Researcher: The target is a metalloregulator ArsR/SmtB family transcription factor from Ostreibacterium oceani.

Target sequence: MNKIMNKMSQQFKALSDLSRLRIIAALCTYDELCACHLSELLGFANATITRHMALLIAADWVRRNKQGRWVYYRLNTDNPLVQALQPTLIQTFQSDATCQADTTRLAAIIVASAADQKLCKLSTH

Starting minibinder: EEEEVSEEEIKGAKEFLKKEGIDPIEGYEFLLEMMKENKKYSPLMRRIIKRLYRAVEKLYKKQ

Folding the sequences together gives this model.
């Protein structure tokens, strides 16, 4: 009992930062996103995104999946708290002006990224 | 505040509390404590906490 309450407290503390909460909102909208998408959305350097994602991964909010040289992130839907909170998160994000603006910008970022093959990638030369 | 919590939200809270063996009153008290510390959370996060509180409150009062 106390152990699960402490774990829940730590999971909620991971969402105390607005930038991490905006990341969660983006992942509620899109099944998978790369660091490049999140970096452009939030206006942060990739290193800053990596640090936020590490905190979200440690709190079981997010899973990382590497496919080739690209790193993708998704919600950790295997976690019971993440599963339980999704309806409330979606409901709250849909009515929030910042999240609505983020959703619009992210759609444009993804389209532009696909057209230009503009991704979080290492130079090959 | 004016929007009622959805049935999906209530169902999610119920299934979580049952799976984890948390009595609805314990979940309610946990969320009350989080609301007391609201200064450390953004307005967006405070709305999330409040909706969770209302969902668990409905479960607590149905028992």
């Amino acid at each position: 009992m106390n152990k699960i309450m402490n774990k829940m407290s730590q999971q909620f503390k991971a969402l105390s930062d607005l930038s991490r909460l905006r990341i969660i909102a983006a992942l509620c909208t899109y099944d998978e996103l790369c660091a490049c998408h999140l970096s452009e959305l939030l206006g942060f350097a990739n290193a800053t995104i990596t640090r936020h994602m590490a905190l979200l991964i440690a709190a079981d909010w997010v899973r990382r999946n590497k496919q080739g040289r690209w790193v993708y992130y998704r919600l950790n839907t295997d976690n019971p708290l993440v599963q339980a909170l999704q309806p409330t998160l979606i409901q709250t994000f849909q009515s929030d002006a910042t999240c609505q603006a983020d959703t619009t910008r992210l759609a444009a970022i993804i389209v532009a990224s696909a057209a230009d093959q503009k991704l979080c990638k290492l130079s090959t030369h | 505040e004016e929007e009622e919590v959805s049935e999906e939200e209530i169902k999610g809270a119920k299934e979580f509390l049952k799976k984890e063996g948390i009595d609805p009153i314990e979940g309610y008290e946990f969320l009350l404590e989080m609301m007391k510390e609201n200064k450390k959370y953004s307005p967006l996060m405070r709305r999330i906490i409040k909706r969770l509180y209302r969902a668990v409150e409905k479960l607590y009062k149905k028992q």

Modeller: The structures and effects discussed here all come from prediction, with no binding measured.

Researcher: If I change the binder's Gly21 to His and Leu44 to Asp, what happens to binding?

Modeller: Predicted binding falls sharply, so the starting design remains the reference. Loop position 21 makes no lasting contact either way. Leu44, in the third helix, rests against target Leu21, Phe93 and Asp96, while aspartate keeps only Leu21. Binder Tyr41 gains contacts, but Ile22 and Phe30 lose some. Losing leucine's nonpolar fit is the likelier cause, though the edits aren't separated.

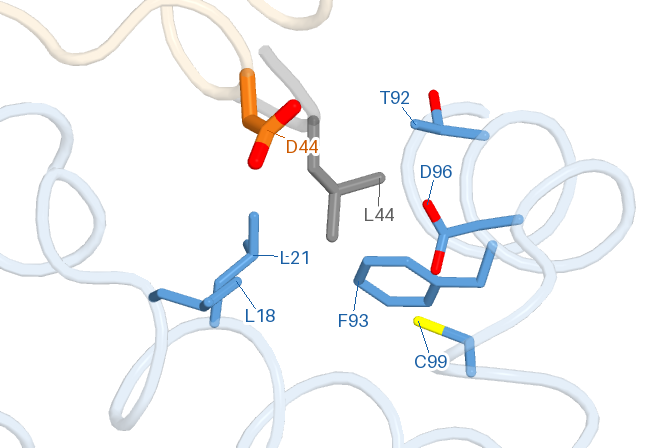
Leu44 to Asp near target Leu21, Phe93 and Asp96, with the old side chain gray, the new one orange and target residues blue. Each close-up shows one of several predicted models, with close polar atoms joined by dashes; only those that persist from model to model count as bonds in the text.

Researcher: What is the predicted consequence of Lys19 to Asn?

Modeller: None, or nearly. Lys19, in the first helix, only grazes target Pro80. Asparagine lies against that proline and hydrogen-bonds to its backbone. However, binder Glu9 loses its hydrogen bond to target Thr88, and binder Phe16 slips off target Pro80 and Ala84. Gains and losses may cancel, and the edit isn't kept.

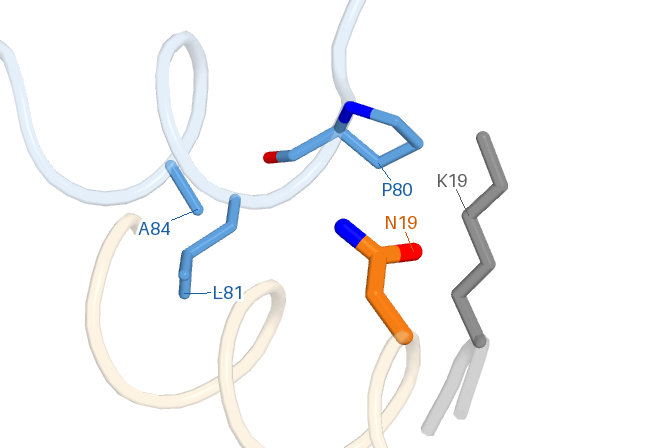
Lys19 to Asn beside target Pro80, Leu81 and Ala84.

Researcher: Is Leu44 to Arg worth synthesizing for tighter binding?

Modeller: No, it is predicted to bind much worse. Arginine forms a salt bridge with target Asp96 and a hydrogen bond to Thr98, but leaves Phe93. The binder also shifts, with its Ile22 leaving target Met5 and its Phe30 leaving target Ser9 and Phe12. The new polar bonds apparently can't make up for the lost packing.

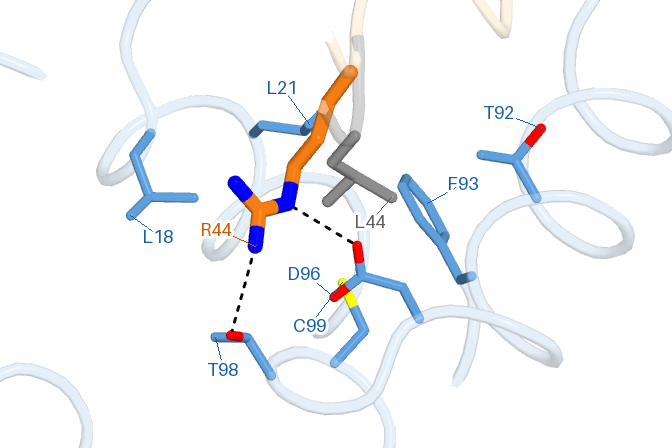
Leu44 to Arg among target Leu21, Phe93, Asp96 and Thr98.

Researcher: What is your best estimate for Ser6 to Thr with Gly12 to Lys: stronger, weaker or preserved binding?

Modeller: Stronger, by this estimate, and the variant becomes the reference. Loop residue Ser6 has no consistent contact, whereas threonine brushes target Gln91. In the first helix, Gly12 hardly reaches target Ala84, but lysine lies across Ala84 and Pro87. Its hydrocarbon stem can cover those small nonpolar residues, and it suits a helix better than glycine. That may explain the gain, but neither edit appears alone.

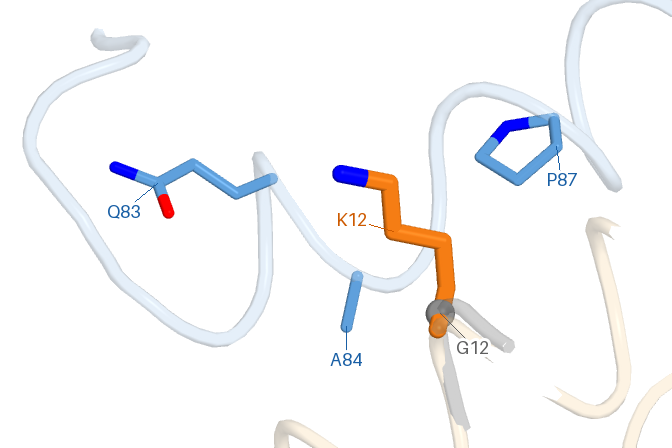
Gly12 to Lys beside target Gln83, Ala84 and Pro87.

Researcher: Suppose I introduce Glu9 to Arg. How does binding respond?

Modeller: It drops steeply in the prediction, which no longer places the binder with confidence. Glu9, in the first helix, sits against target Pro87 and Thr88 and hydrogen-bonds to the threonine. Arginine is longer, positive and a donor rather than an acceptor, so it probably can't reproduce that fit.

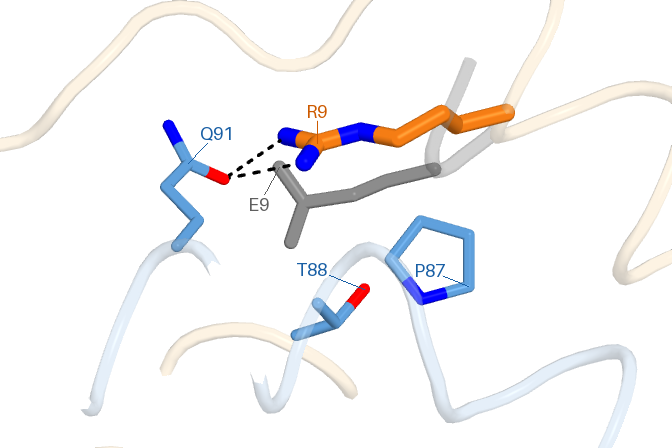
Glu9 to Arg with target Pro87, Thr88 and Gln91.

Researcher: Give me a word for Phe16 to Leu together with Phe30 to Trp.

Modeller: Decline, and a large predicted one. Phe16, in the first helix, touches target Met8, Pro80, Leu81 and Ala84, and leucine no longer reaches Met8. Phe30, in the second helix, covers target Met5, Met8, Ser9 and Phe12, while tryptophan keeps only Met5. Both replacements are hydrophobic, which suggests that shape matters too, though either could be responsible.

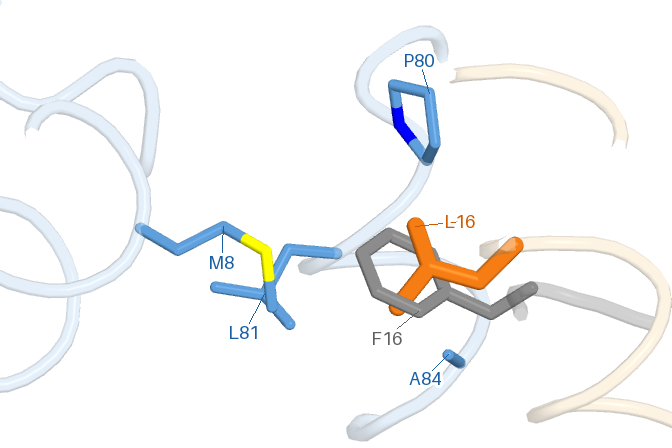
Phe16 to Leu among target Met8, Pro80, Leu81 and Ala84.

Researcher: Would Lys40 to Gly be worth making for higher affinity?

Modeller: Probably not, as predicted binding looks about the same. This loop position just skims target Ser16 with either residue, so the lysine side chain seems to add little. Binder Ile48 leaves target Leu21 and binder Arg51 leaves target Gln91, at no evident cost. The reference keeps Lys40.

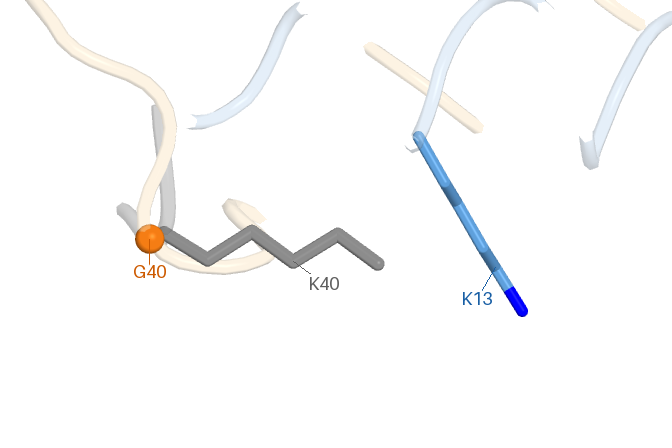
Lys40 to Gly near target Lys13.

Researcher: Do you estimate that Arg47 to Ser plus Ile48 to Gln strengthens, weakens or preserves binding?

Modeller: Weakens it greatly, by this estimate, leaving no reliable bound arrangement. Both sit in the third helix. Arg47 touches target Thr92, hydrogen-bonds to Ser95 and forms a salt bridge with Asp96. Ile48 nestles among target Leu21, Leu89, Thr92 and Phe93. Serine can't supply the charge and glutamine is polar for such a site, but this pair can't tell us which matters.

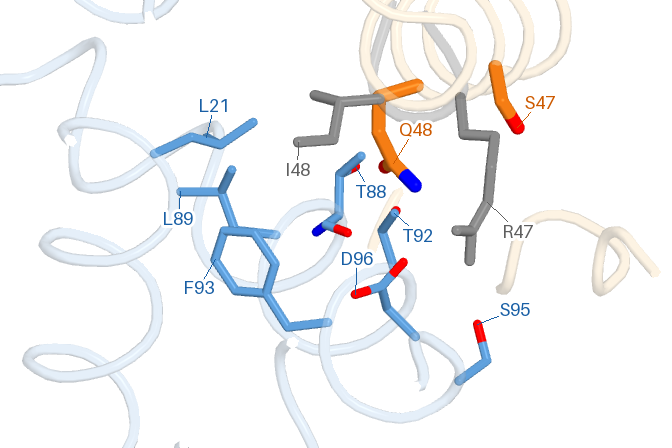
Arg47 to Ser and Ile48 to Gln, drawn on the reference pose with target Leu21, Leu89, Phe93 and Asp96.

Researcher: What happens to binding with Phe16 to Ile and Ile22 to Lys?

Modeller: Predicted binding decreases heavily, and the binder's position becomes uncertain. Isoleucine lacks the broad ring with which Phe16 spans target Met8 and the Pro80 to Ala84 stretch. Loop residue Ile22 lies on target Ile4 and Met5, where lysine would bring a charge to a greasy surface. Either could do the damage.

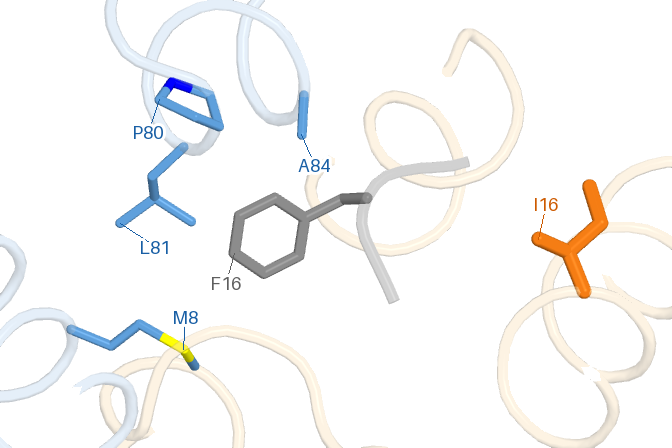
Phe16 to Ile, drawn on the reference pose with target Met8, Pro80, Leu81 and Ala84.

Researcher: How would you sum up Ile48 to Gln by itself?

Modeller: A severe predicted decline, with no trustworthy placement of the binder. Target Leu21, Leu89 and Phe93 offer isoleucine nonpolar surroundings, where an amide would presumably shed water without finding good partners. This edit is enough to account for the earlier result with Arg47 to Ser, so the salt bridge's value remains unknown.

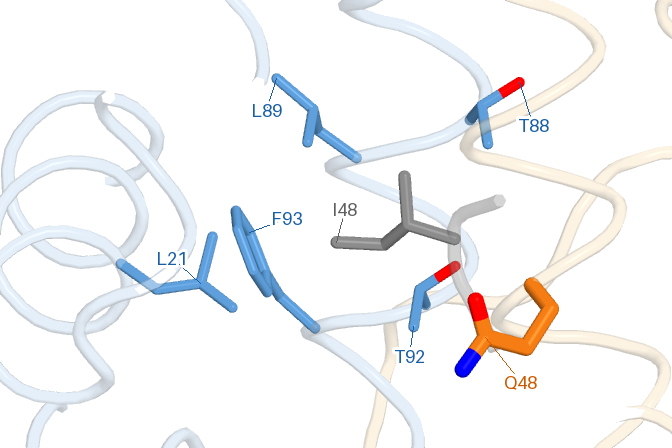
Ile48 to Gln, drawn on the reference pose with target Leu21, Leu89, Thr92 and Phe93.

Researcher: Is Phe16 to Asp with Phe30 to Val a candidate for synthesis?

Modeller: No, it is expected to bind far worse, and no convincing complex emerges. Aspartate would put a charge beside target Met8 and Leu81, and valine is probably too small to cover the surface from target Met5 to Phe12. With both rings removed together, I can't apportion the loss.

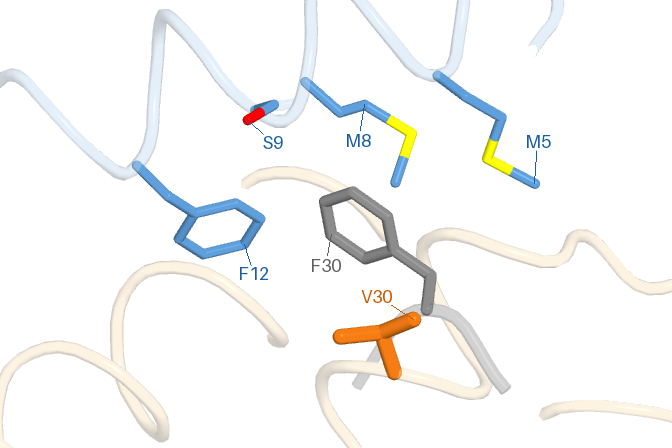
Phe30 to Val, drawn on the reference pose with target Met5, Met8, Ser9 and Phe12.

Researcher: Your estimate for Glu3 to Lys combined with Glu9 to Asp?

Modeller: Much weaker binding, by this estimate, without a dependable pose. Glu3, in the opening loop, has only a glancing contact with target Gln91. Glu9 has the closer association, with target Pro87 and Thr88, so shortening it is the likelier cause, though this variant alone can't show that.

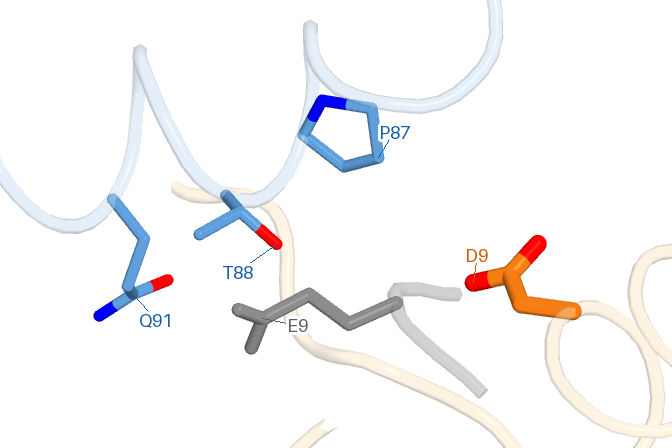
Glu9 to Asp, drawn on the reference pose with target Pro87, Thr88 and Gln91.

Researcher: Say I introduce Thr6 to Gln and Leu44 to Phe. What does binding do?

Modeller: It is predicted to fall a long way, and the docking becomes unreliable. Thr6 only brushes target Gln91, whereas Leu44 fits against target Leu21, Phe93 and Asp96. Phenylalanine is nonpolar too, but may be too bulky there. Alongside the aspartate and arginine variants, this suggests a need for leucine's size and shape, although Gln6 could contribute.

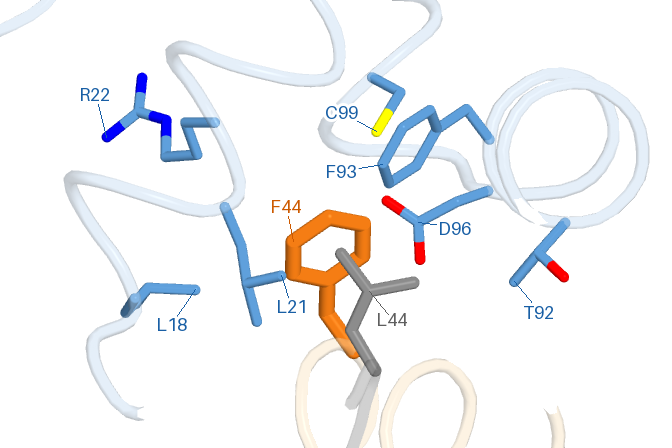
Thr6's partner edit, Leu44 to Phe, among target Leu18, Leu21, Phe93 and Asp96.

Researcher: A verdict on Glu9 to Asp alone?

Modeller: Decline. The predicted loss is large and the binder again has no settled position, so the Glu3 edit isn't needed for that result. Aspartate keeps the charge but is a carbon shorter, and probably can't both lie along target Pro87 and reach Thr88. Negative charge alone appears insufficient.

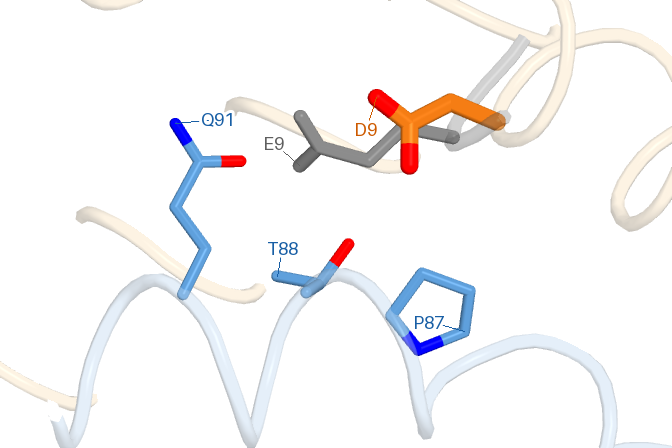
Glu9 to Asp beside target Pro87, Thr88 and Gln91.

Researcher: Should I synthesize Lys12 to Ala with Leu52 to Arg if I want tighter binding?

Modeller: No, the prediction is far worse and gives no credible binding mode. Alanine would offer less coverage of target Ala84 and Pro87. Leu52, in the third helix, tucks against target Phe12, Leu85 and Thr88, where arginine would bury a charge. I suspect that more, since the starting design docks with only glycine at position 12, but the edits aren't separated.

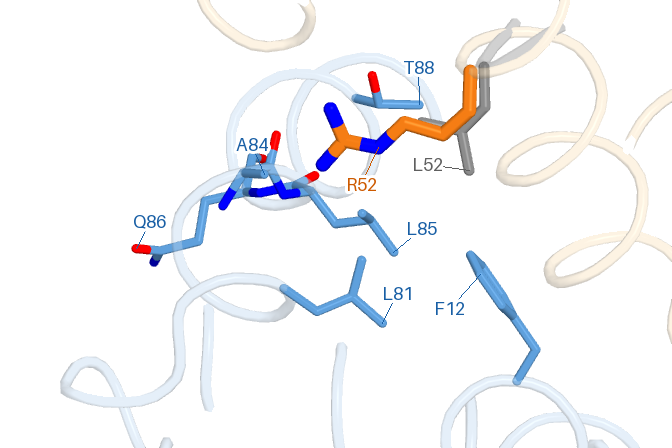
Leu52 to Arg, drawn on the reference pose with target Phe12, Leu85 and Thr88.

Researcher: Would Tyr41 to Phe strengthen, weaken or preserve binding?

Modeller: Strengthen it, by this estimate, and this variant becomes the reference. The loop residue loses only its hydroxyl and still rests on target Ser16. The new contacts are elsewhere: binder Ile22 meets target Met8, binder Leu31 meets target Phe12, and binder Met34 meets target Ser9. Perhaps the second helix settles closer, but the contacts at position 41 don't explain why.

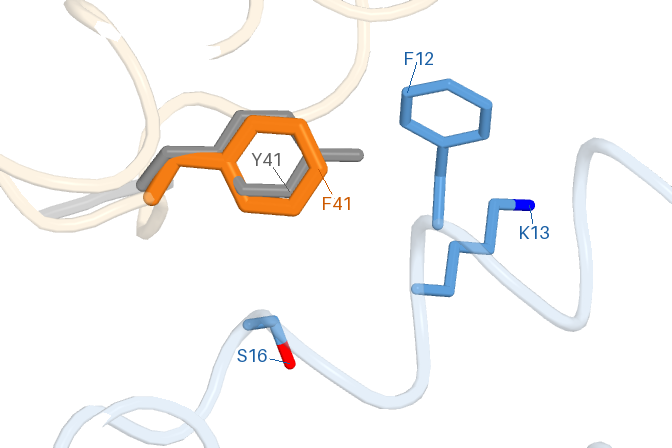
Tyr41 to Phe near target Phe12, Lys13 and Ser16.

Researcher: And if I introduce Glu9 to Lys?

Modeller: Predicted binding decreases drastically, with no clear placement on the target. Lysine has the length to lie along target Pro87, but can't accept a hydrogen bond from Thr88. Taken with arginine and aspartate, it suggests that the site needs both glutamate's reach and its acidic tip. The hydrogen bond may not be the whole reason, since the Lys19 to Asn variant loses it harmlessly.

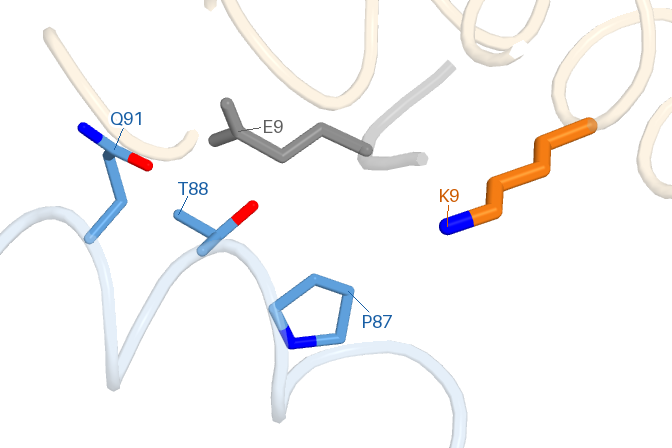
Glu9 to Lys, drawn on the reference pose with target Pro87, Thr88 and Gln91.

Researcher: Briefly, what is the consequence of Lys12 to Trp plus Met45 to Ile?

Modeller: A major predicted decline, leaving the pose in doubt. Tryptophan may crowd target Ala84 and Pro87, where lysine lies. Met45, in the third helix, extends among target Phe12, Leu15 and Leu21, and shorter, branched isoleucine may not follow its flexible path. Neither edit can be singled out.

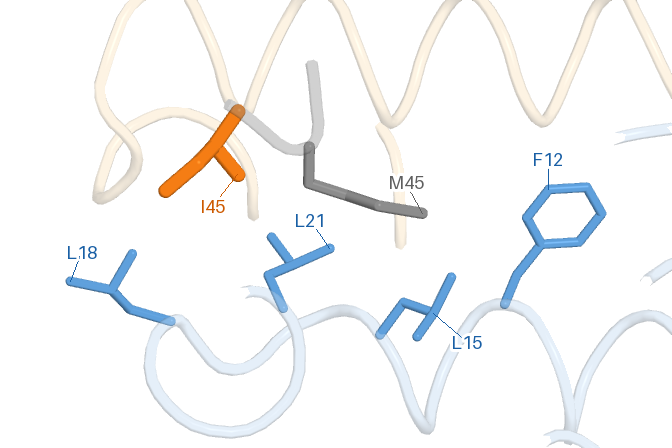
Met45 to Ile among target Phe12, Leu15, Leu18 and Leu21.

Researcher: Is Asn38 to Leu worth synthesizing?

Modeller: No, it is predicted to bind worse, though the drop is moderate. Loop residue Asn38 touches target Lys13, while leucine has no stable contact. Binder Glu26 picks up target Met1, but the contacts that arrived with Phe41, at binder Ile22, Leu31 and Met34, disappear. Asparagine may help shape the loop that positions the second helix.

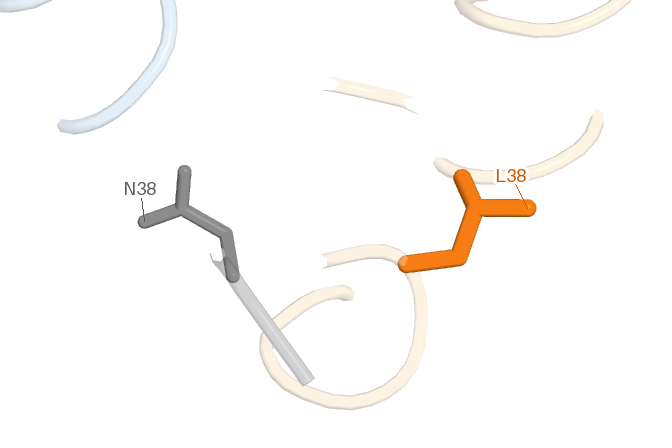
Asn38 to Leu, with the earlier binder laid onto the variant's pose and no target residue near enough to draw.

Researcher: Which design is best overall?

Modeller: The one carrying Ser6 to Thr, Gly12 to Lys and Tyr41 to Phe. It is predicted to bind better than the starting design, with a confidently modelled interface.

Final sequence: EEEEVTEEEIKKAKEFLKKEGIDPIEGYEFLLEMMKENKKFSPLMRRIIKRLYRAVEKLYKKQ

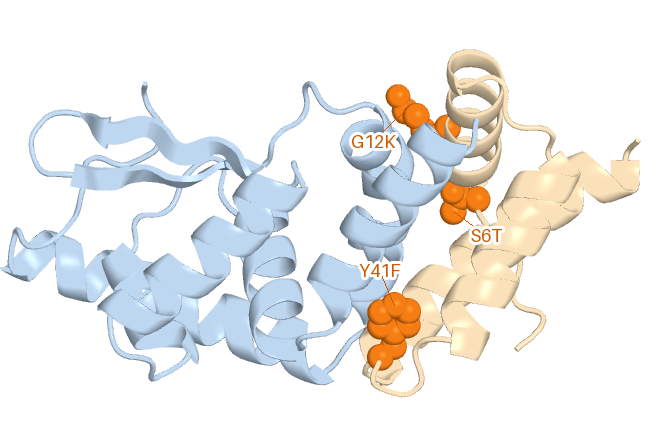
The final complex, with the target pale blue, the binder pale orange and the side chains changed from the start as orange spheres.

Researcher: What does this target want from a binder?

Modeller: The predictions favor closely fitted nonpolar side chains. On the binder's third helix, that means Leu44 and Ile48 against the patch around target Leu21 and Phe93, with Met45 and Leu52 against target Phe12. Binder Phe16 and Phe30 cover the surfaces around target Met8, helped by Ile22. The evidence is firmest for positions 44 and 48, since the others change only in pairs.

At the edges, they favor binder Glu9 against target Pro87 and Thr88, Thr6 and Lys12 together nearby, and Asn38 and Phe41 in the loop facing target Lys13 and Ser16. Binder positions 19 and 40 look more tolerant.

They argue against shortening Glu9 or reversing its charge, putting polar or charged groups into the nonpolar patches, and giving up packing for a salt bridge. Even swapping one hydrophobic residue for another looks risky where the existing shape already fits.